# Reading a Nanobody's Interface with FliS

The surface this nanobody covers is mostly helical, a patch of hydrophobic side chains bordered by charged and polar ones. It belongs to the target, the flagellar secretion chaperone FliS from Bacillota. Every structure and binding outcome here is a prediction, with no measurement behind it.

Target sequence: MKRGDSMDRYSNGYEVYQENQISTSSRSGLLLMLYDGALKFLRFALTAMEEKKVEEAHGNLVKVQDILNELMATLNFDAGEIAGKLYSLYEYMNQELIDANIQKDSEKVEKVYGMLEELRNAWAKAMDPA

Starting nanobody: QVQLVESGGGLVQAGGSLRLSCVVSGSTFSTSLIGWYRQAPGKQRELVAAILSSGITLYVDSVKGRFTISKDNAKKTVYLQMNSLKPEDTADYFCNLRPRYGSGVEVWGQGTQVTVSS

Predicted starting complex, target first:
Amino acid sequence: MKRGDSMDRYSNGYEVYQENQISTSSRSGLLLMLYDGALKFLRFALTAMEEKKVEEAHGNLVKVQDILNELMATLNFDAGEIAGKLYSLYEYMNQELIDANIQKDSEKVEKVYGMLEELRNAWAKAMDPA
Amino acid sequence: QVQLVESGGGLVQAGGSLRLSCVVSGSTFSTSLIGWYRQAPGKQRELVAAILSSGITLYVDSVKGRFTISKDNAKKTVYLQMNSLKPEDTADYFCNLRPRYGSGVEVWGQGTQVTVSS
């Protein structure tokens, strides 16, 4: 419910960004690889948190933050205001993961996972020409 | 201006190894995302592995555990160590550089051919 409201505010924006920025095969493959990498490290972090492996959870969450920073750095702000909205969404995810790591709050990690999974699936659907 | 030169391709038997090198000339190496792509005859060019400016390495599933991407900042060189090679790895391999900042255009090398015989 709360996640759905947040994603609705950005859904039209990322559709426009997809059409303008993700159509090239070299960029589309990289974008999916970044999302898949982040999702993988989030799963590792969740497992580590469940097993009380604090150092391992920290390391995996930092890897996700590095991927989010890469996603933010690759945004093309000349393509319109939609890049700014995606930037803010990635910033939000980064902050949630920082807080999750400090507070040992796996629910925040699961929330970020769901948001990234939705974005990943949306990009993958848009890139499938068939 | 940024230029990429790949080397290290060749003919190798299945199960063998090769190490590809991508030498980057220019000032954006340490802040760029660098990737290896490959293109088999009749297929689209596909991403194989990437190394982020932070040093994080990522791989497609088909090469995970067999290929290793790494970089040497002093030599401005990115490597792709390819082990346990299969005939389906046969392709032209291309290095790609994406500047992290600004509207910089991605840069491609000319490629190096890898042929894996059965």

Numbering is sequential along each chain, not by an antibody scheme. Each variant is built on the template, meaning the best design so far, and compared with it.

## The CDR2 face and its neighbours

Problem: Does Leu52→Phe, in the binder's CDR2 loop, reduce its predicted affinity?

Solution: Yes, sharply. Leu52 rests against the target's Leu34, Ile67 and Glu70, whereas the variant finds no reliable binding position. The ring is probably too bulky for this space.

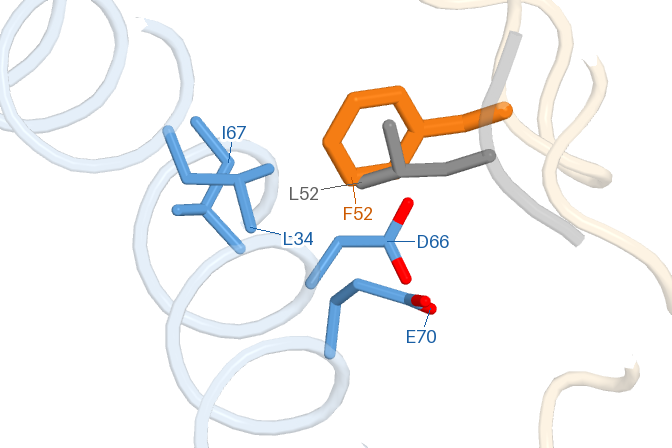
Leu52→Phe beside Leu34, Asp66, Ile67 and Glu70, with the old side chain gray, the new one orange and these target residues blue. These views use one predicted model apiece and draw its polar contacts as dashes; a bond that most other predictions lack is treated as absent in the text.

Problem: With Leu58→Tyr in CDR2 and Ser103→Lys in CDR3, is predicted binding stronger or weaker?

Solution: Much weaker, and the complex becomes uncertain. Leu58 meets the target's Met33 and Leu34, while Ser103 has no steady partner, so suspicion falls on the tyrosine, though it is not tested alone.

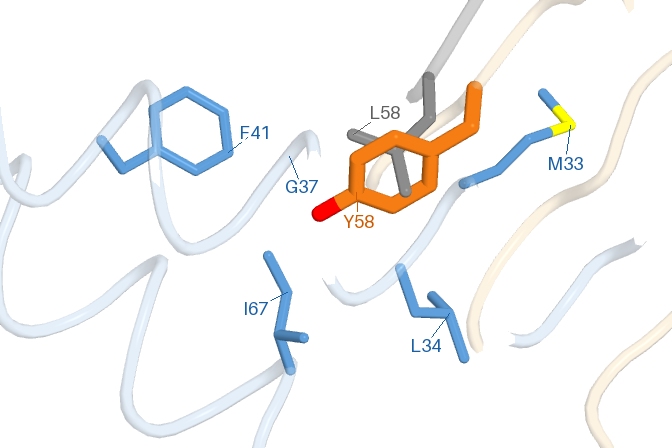
Leu58→Tyr near target Met33, Leu34, Gly37 and Phe41.

Problem: Suppose CDR2 carries Ile56→His and Leu58→Gly. Should we expect a poorer binder?

Solution: Yes, a far poorer one, with no dependable placement. Ile56 lies against the target's Phe41, Lys63 and Asp66. A polar ring there and no side chain at 58 plausibly strip away hydrophobic contact.

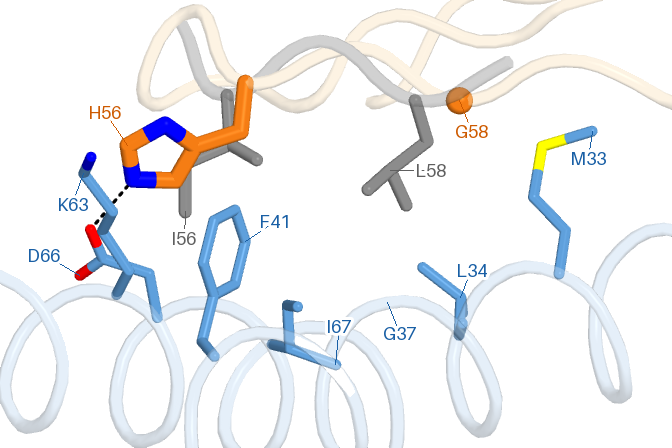
Ile56→His and Leu58→Gly with target Met33, Leu34, Phe41, Lys63 and Asp66.

Problem: Do Leu33→Gly in CDR1 and Leu52→Gly weaken the modelled interaction?

Solution: Yes, greatly. The binder's Leu33 touches target Leu30 and Glu70, sharing the latter with Leu52. Removing both side chains presumably hollows out the interface, and no convincing complex emerges.

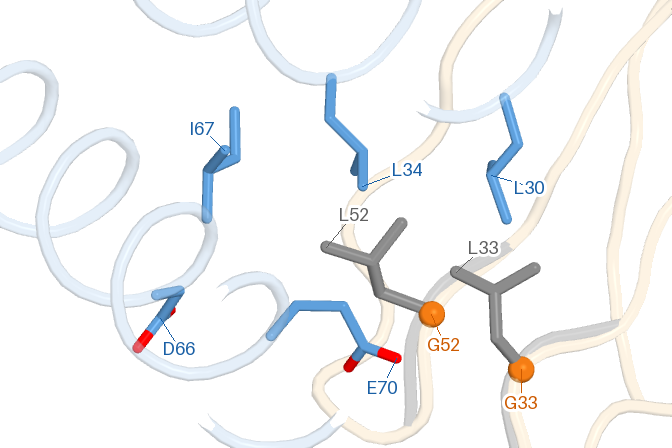
Leu33→Gly and Leu52→Gly, overlaid on the template's pose, near target Leu30, Leu34 and Glu70.

Problem: Do Arg98→Gln and Arg100→Gly, both in CDR3, lower the predicted affinity?

Solution: Yes, steeply. Arg98 hydrogen-bonds to target Ser26 and leans on Leu30, while Arg100 grazes Asn69, Glu70 and Ala73. Glutamine removes a positive charge near the target's Arg27, but any relief seems outweighed, as the variant has no settled position.

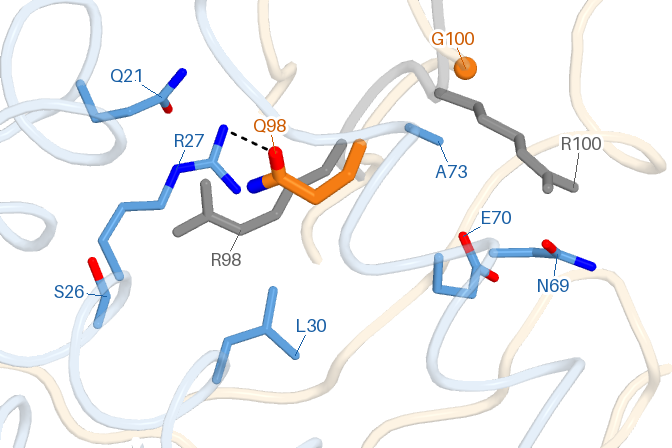
Arg98→Gln and Arg100→Gly with target Ser26, Arg27, Leu30, Glu70 and Ala73.

Problem: Which word fits predicted binding with Leu58→Tyr and Glu106→Asn, stronger or weaker?

Solution: Weaker, by a wide margin, with the docking left in doubt. Glu106, in CDR3, only brushes target Ser26. Tyrosine again replaces the leucine facing target Met33 and Leu34, which adds to the case against it.

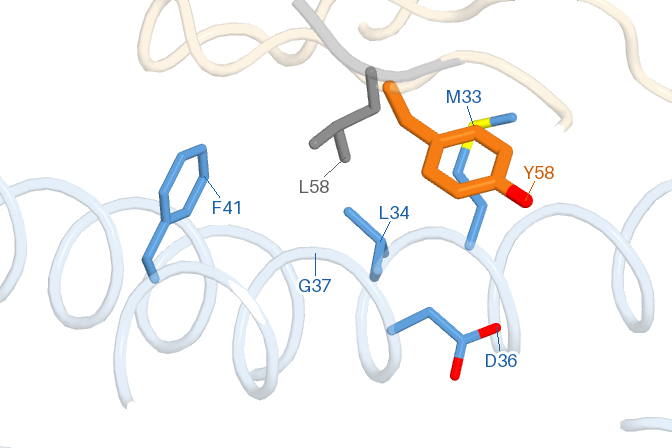
Leu58→Tyr, overlaid on the template's pose, near target Met33, Leu34 and Asp36.

Problem: Imagine Leu33→Trp together with Leu52→Tyr. Is this predicted to be a poorer binder?

Solution: Yes, far poorer. The leucines' fit against target Leu30, Leu34, Ile67 and Glu70 gives way to no clear arrangement. Both glycines and large rings fare badly, suggesting room for medium-sized side chains.

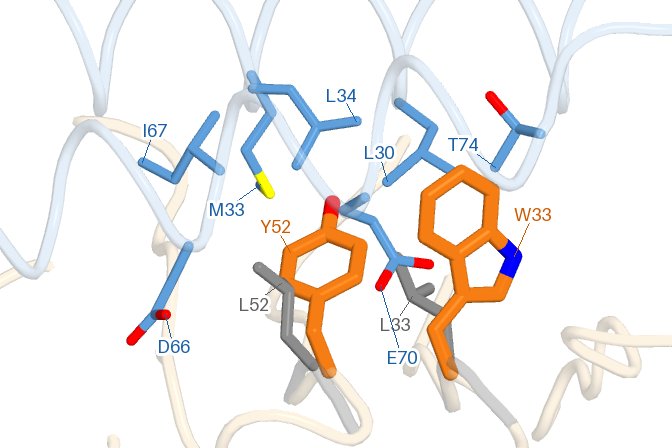
Leu33→Trp and Leu52→Tyr, overlaid on the template's pose, near target Leu30, Leu34, Ile67 and Glu70.

Problem: Do Leu58→Arg and Tyr59→Asp loosen the computed interaction?

Solution: Yes, severely, leaving no trustworthy complex. Leu58 covers target Met33 and Leu34, and its neighbour Tyr59 skims Met33. Charges are probably costly to bury against these nonpolar residues.

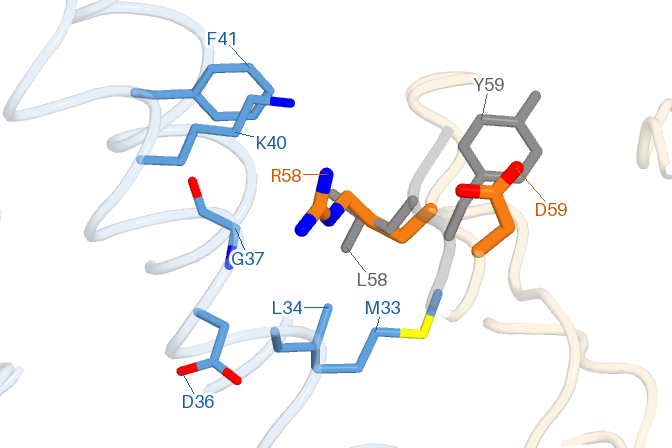
Leu58→Arg and Tyr59→Asp with target Met33, Leu34, Asp36 and Lys40.

Problem: Do Ile56→Trp and Leu58→His reduce the expected affinity?

Solution: Yes, drastically, and the binder cannot be placed reliably. Rigid rings may fit poorly where the aliphatic side chains meet target Phe41, Met33 and Leu34, though either mutation could be responsible.

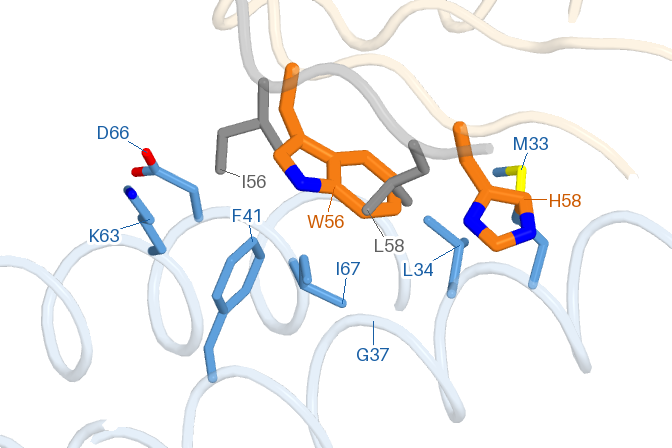
Ile56→Trp and Leu58→His with target Met33, Leu34, Phe41 and Lys63.

Problem: Stronger or weaker: what is the prediction for Ser53→Tyr with Leu58→Ile?

Solution: Much weaker, with no secure binding mode. Ser53, in CDR2, only just reaches target Glu70. Tyrosine may crowd that spot, or isoleucine's different branching may spoil the fit to target Met33 and Leu34.

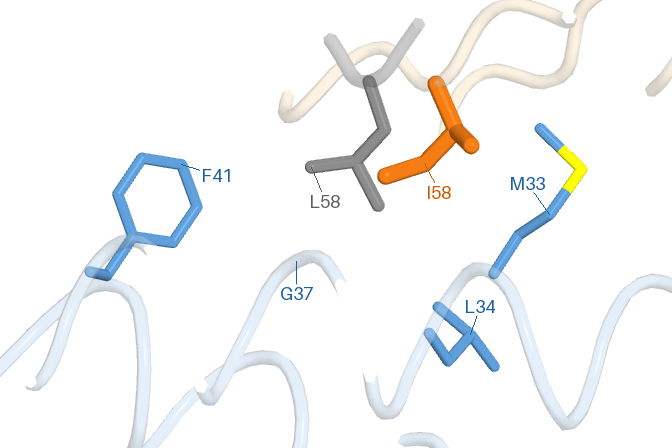
Leu58→Ile near target Met33, Leu34, Gly37 and Phe41.

Problem: Suppose Ser54→Leu and Ile56→Tyr are present. Is a poorer binder expected?

Solution: Yes, a much poorer one, of uncertain orientation. Both original CDR2 residues sit against target Asp66, and Ile56 also meets Phe41 and Lys63. Enlarging the two together may overfill the space.

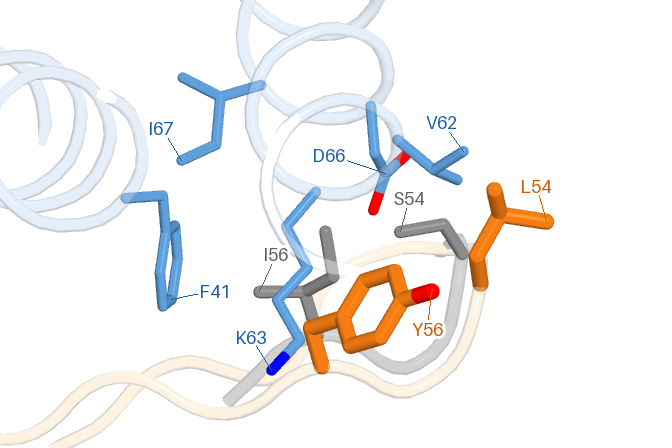
Ser54→Leu and Ile56→Tyr with target Phe41, Lys63 and Asp66.

Problem: Do Ile56→Val and, in CDR3, Gly104→Glu weaken the modelled interaction?

Solution: No, it tightens, and this variant replaces the starting design as template. Val56 keeps contact with target Phe41, Lys63 and Asp66, and the binder's Leu58 now reaches Phe41 too. The smaller valine may let the loop settle closer. Position 104 has no steady contact before or after, but its contribution cannot be excluded.

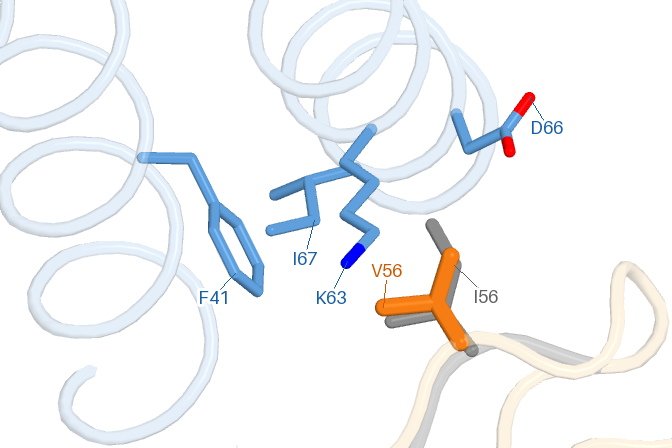
Ile56→Val near target Phe41, Lys63, Asp66 and Ile67.

Problem: Does Leu52→Ile reduce the predicted affinity?

Solution: No, it raises it, and Ile52 enters the template. The side chain keeps target Ile67 and Glu70 while trading Leu34 for Asp66. The binder's Ser53 gains a hydrogen bond to Glu70, although its Arg98 leaves target Leu30. Since the residues are isomers, shape is the likely explanation.

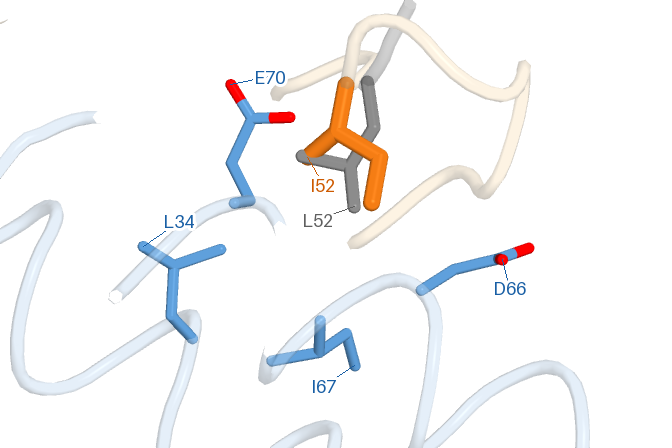
Leu52→Ile near target Leu34, Asp66, Ile67 and Glu70.

## CDR3 and position 52

Problem: Pick the word for predicted binding with Gly102→Phe in CDR3: stronger or weaker?

Solution: Neither; it is about equal, so the template stands. Glycine lightly touches target Ala73, Thr74 and Leu75. Phenylalanine rests on Asn76 instead, and the binder's Arg98 regains target Leu30. A ring against a polar loop residue may offer little.

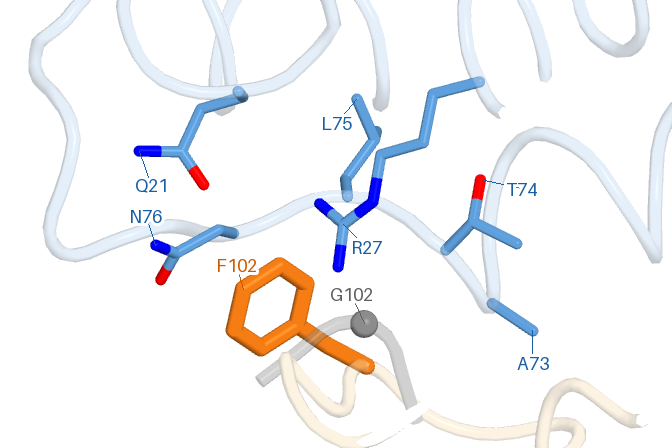
Gly102→Phe near target Ala73, Thr74, Leu75 and Asn76.

Problem: Suppose we have Arg98→Lys and Gly102→Asp. Is the binder predicted to be poorer?

Solution: Yes, poorer. Arg98 lies against the like-charged target Arg27, whereas lysine contacts Leu30. Asp102 loses glycine's light touch on target Ala73 through Leu75. Losing arginine's reach or glycine's flexibility could explain the result.

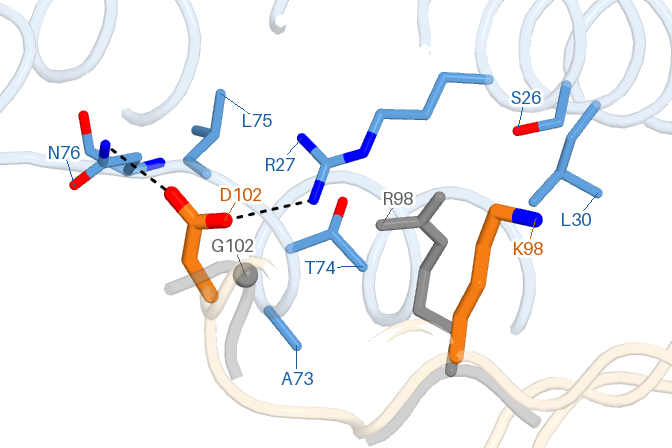
Arg98→Lys and Gly102→Asp with target Arg27, Leu30, Ala73 and Leu75.

Problem: Does Ile52→Val weaken the computed interaction?

Solution: Yes, it does. Valine retains target Glu70 but loses Asp66 and Ile67. The binder's Leu33 and Arg98 pick up target Leu34 and Leu30, respectively, apparently without making up for the shorter side chain.

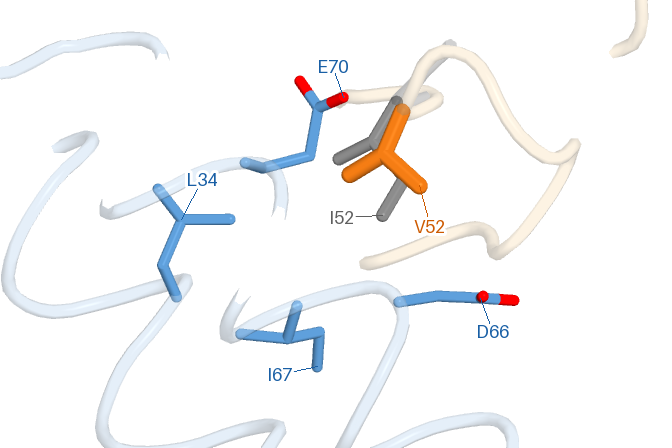
Ile52→Val near target Leu34, Asp66, Ile67 and Glu70.

Problem: Do Ile52→Lys and Tyr101→Phe lower the expected affinity?

Solution: Yes, greatly, and no credible complex remains. Tyr101, in CDR3, merely brushes target Ala73, so lysine is the likelier cause. Despite the target's acidic Asp66 and Glu70 nearby, its charge may be buried against Ile67.

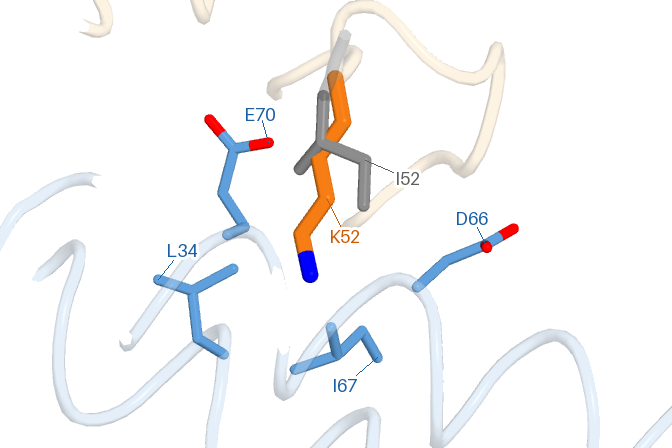
Ile52→Lys, overlaid on the template's pose, near target Asp66, Ile67 and Glu70.

Problem: With Arg100→Pro and Tyr101→Gly, is modelled binding stronger or weaker?

Solution: Stronger, and both mutations are kept. In the template, Arg100 forms a salt bridge with target Glu70 and presses on Ala73; proline only grazes Ala73. In exchange, the binder's Gly101 and Gly102 make backbone-to-backbone hydrogen bonds with target Ala73 and Leu75, respectively. Its Leu33 also gains target Leu34, and Arg98 regains Leu30. Rigid proline and flexible glycine may together shape the loop for this pairing.

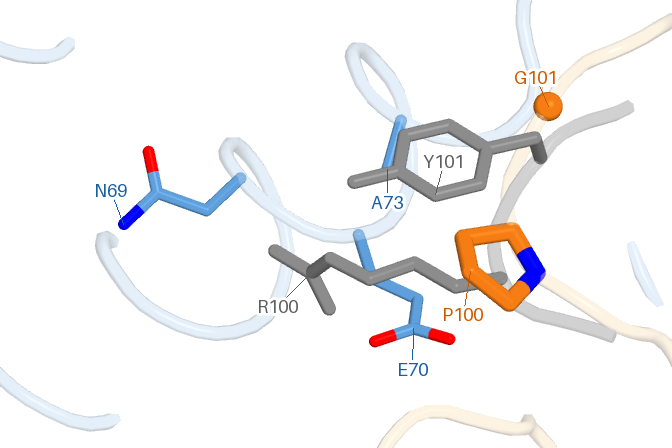
Arg100→Pro and Tyr101→Gly with target Asn69, Glu70 and Ala73.

## The whole interface

The best design carries Leu52→Ile, Ile56→Val, Arg100→Pro, Tyr101→Gly and Gly104→Glu, and is predicted to bind far better than the starting nanobody.

Final sequence: QVQLVESGGGLVQAGGSLRLSCVVSGSTFSTSLIGWYRQAPGKQRELVAAIISSGVTLYVDSVKGRFTISKDNAKKTVYLQMNSLKPEDTADYFCNLRPPGGSEVEVWGQGTQVTVSS

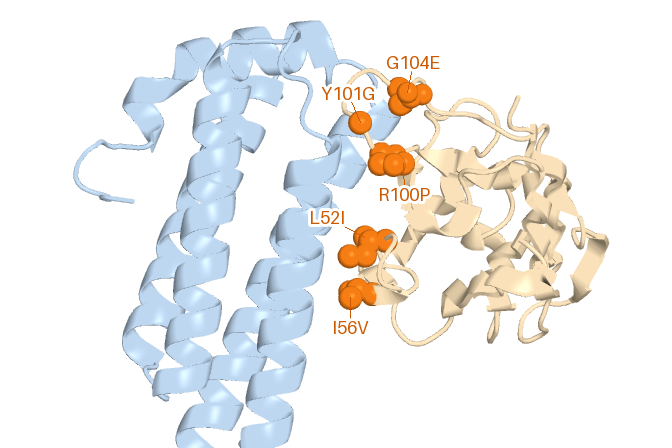
The final complex, with the target pale blue, the binder pale orange and side chains that differ from the start as orange spheres.

The predictions favor aliphatic side chains of modest size on the target's helices. The binder's Leu33 covers Leu30 and Leu34, its Ile52 meets Asp66, Ile67 and Glu70, its Val56 meets Phe41, and its Leu58 covers Met33 and Leu34. The evidence is cleanest at 52, where single mutations put isoleucine ahead of leucine, valine and phenylalanine. Framework Tyr37, Leu47 and Trp108 also make contact but remain untested.

Around this core, the favored design uses hydrogen bonds: Ser53 to target Glu70, Ser54 to target Asp66, and Arg98 and Glu106 to target Ser26. A Pro-Gly-Gly stretch at 100 to 102 pairs its backbone with the target's.

What the predictions disfavor, mostly on the evidence of paired mutations, is rings at binder positions 33, 52, 56 or 58, glycine in place of the core leucines, and charge at 52 or 58.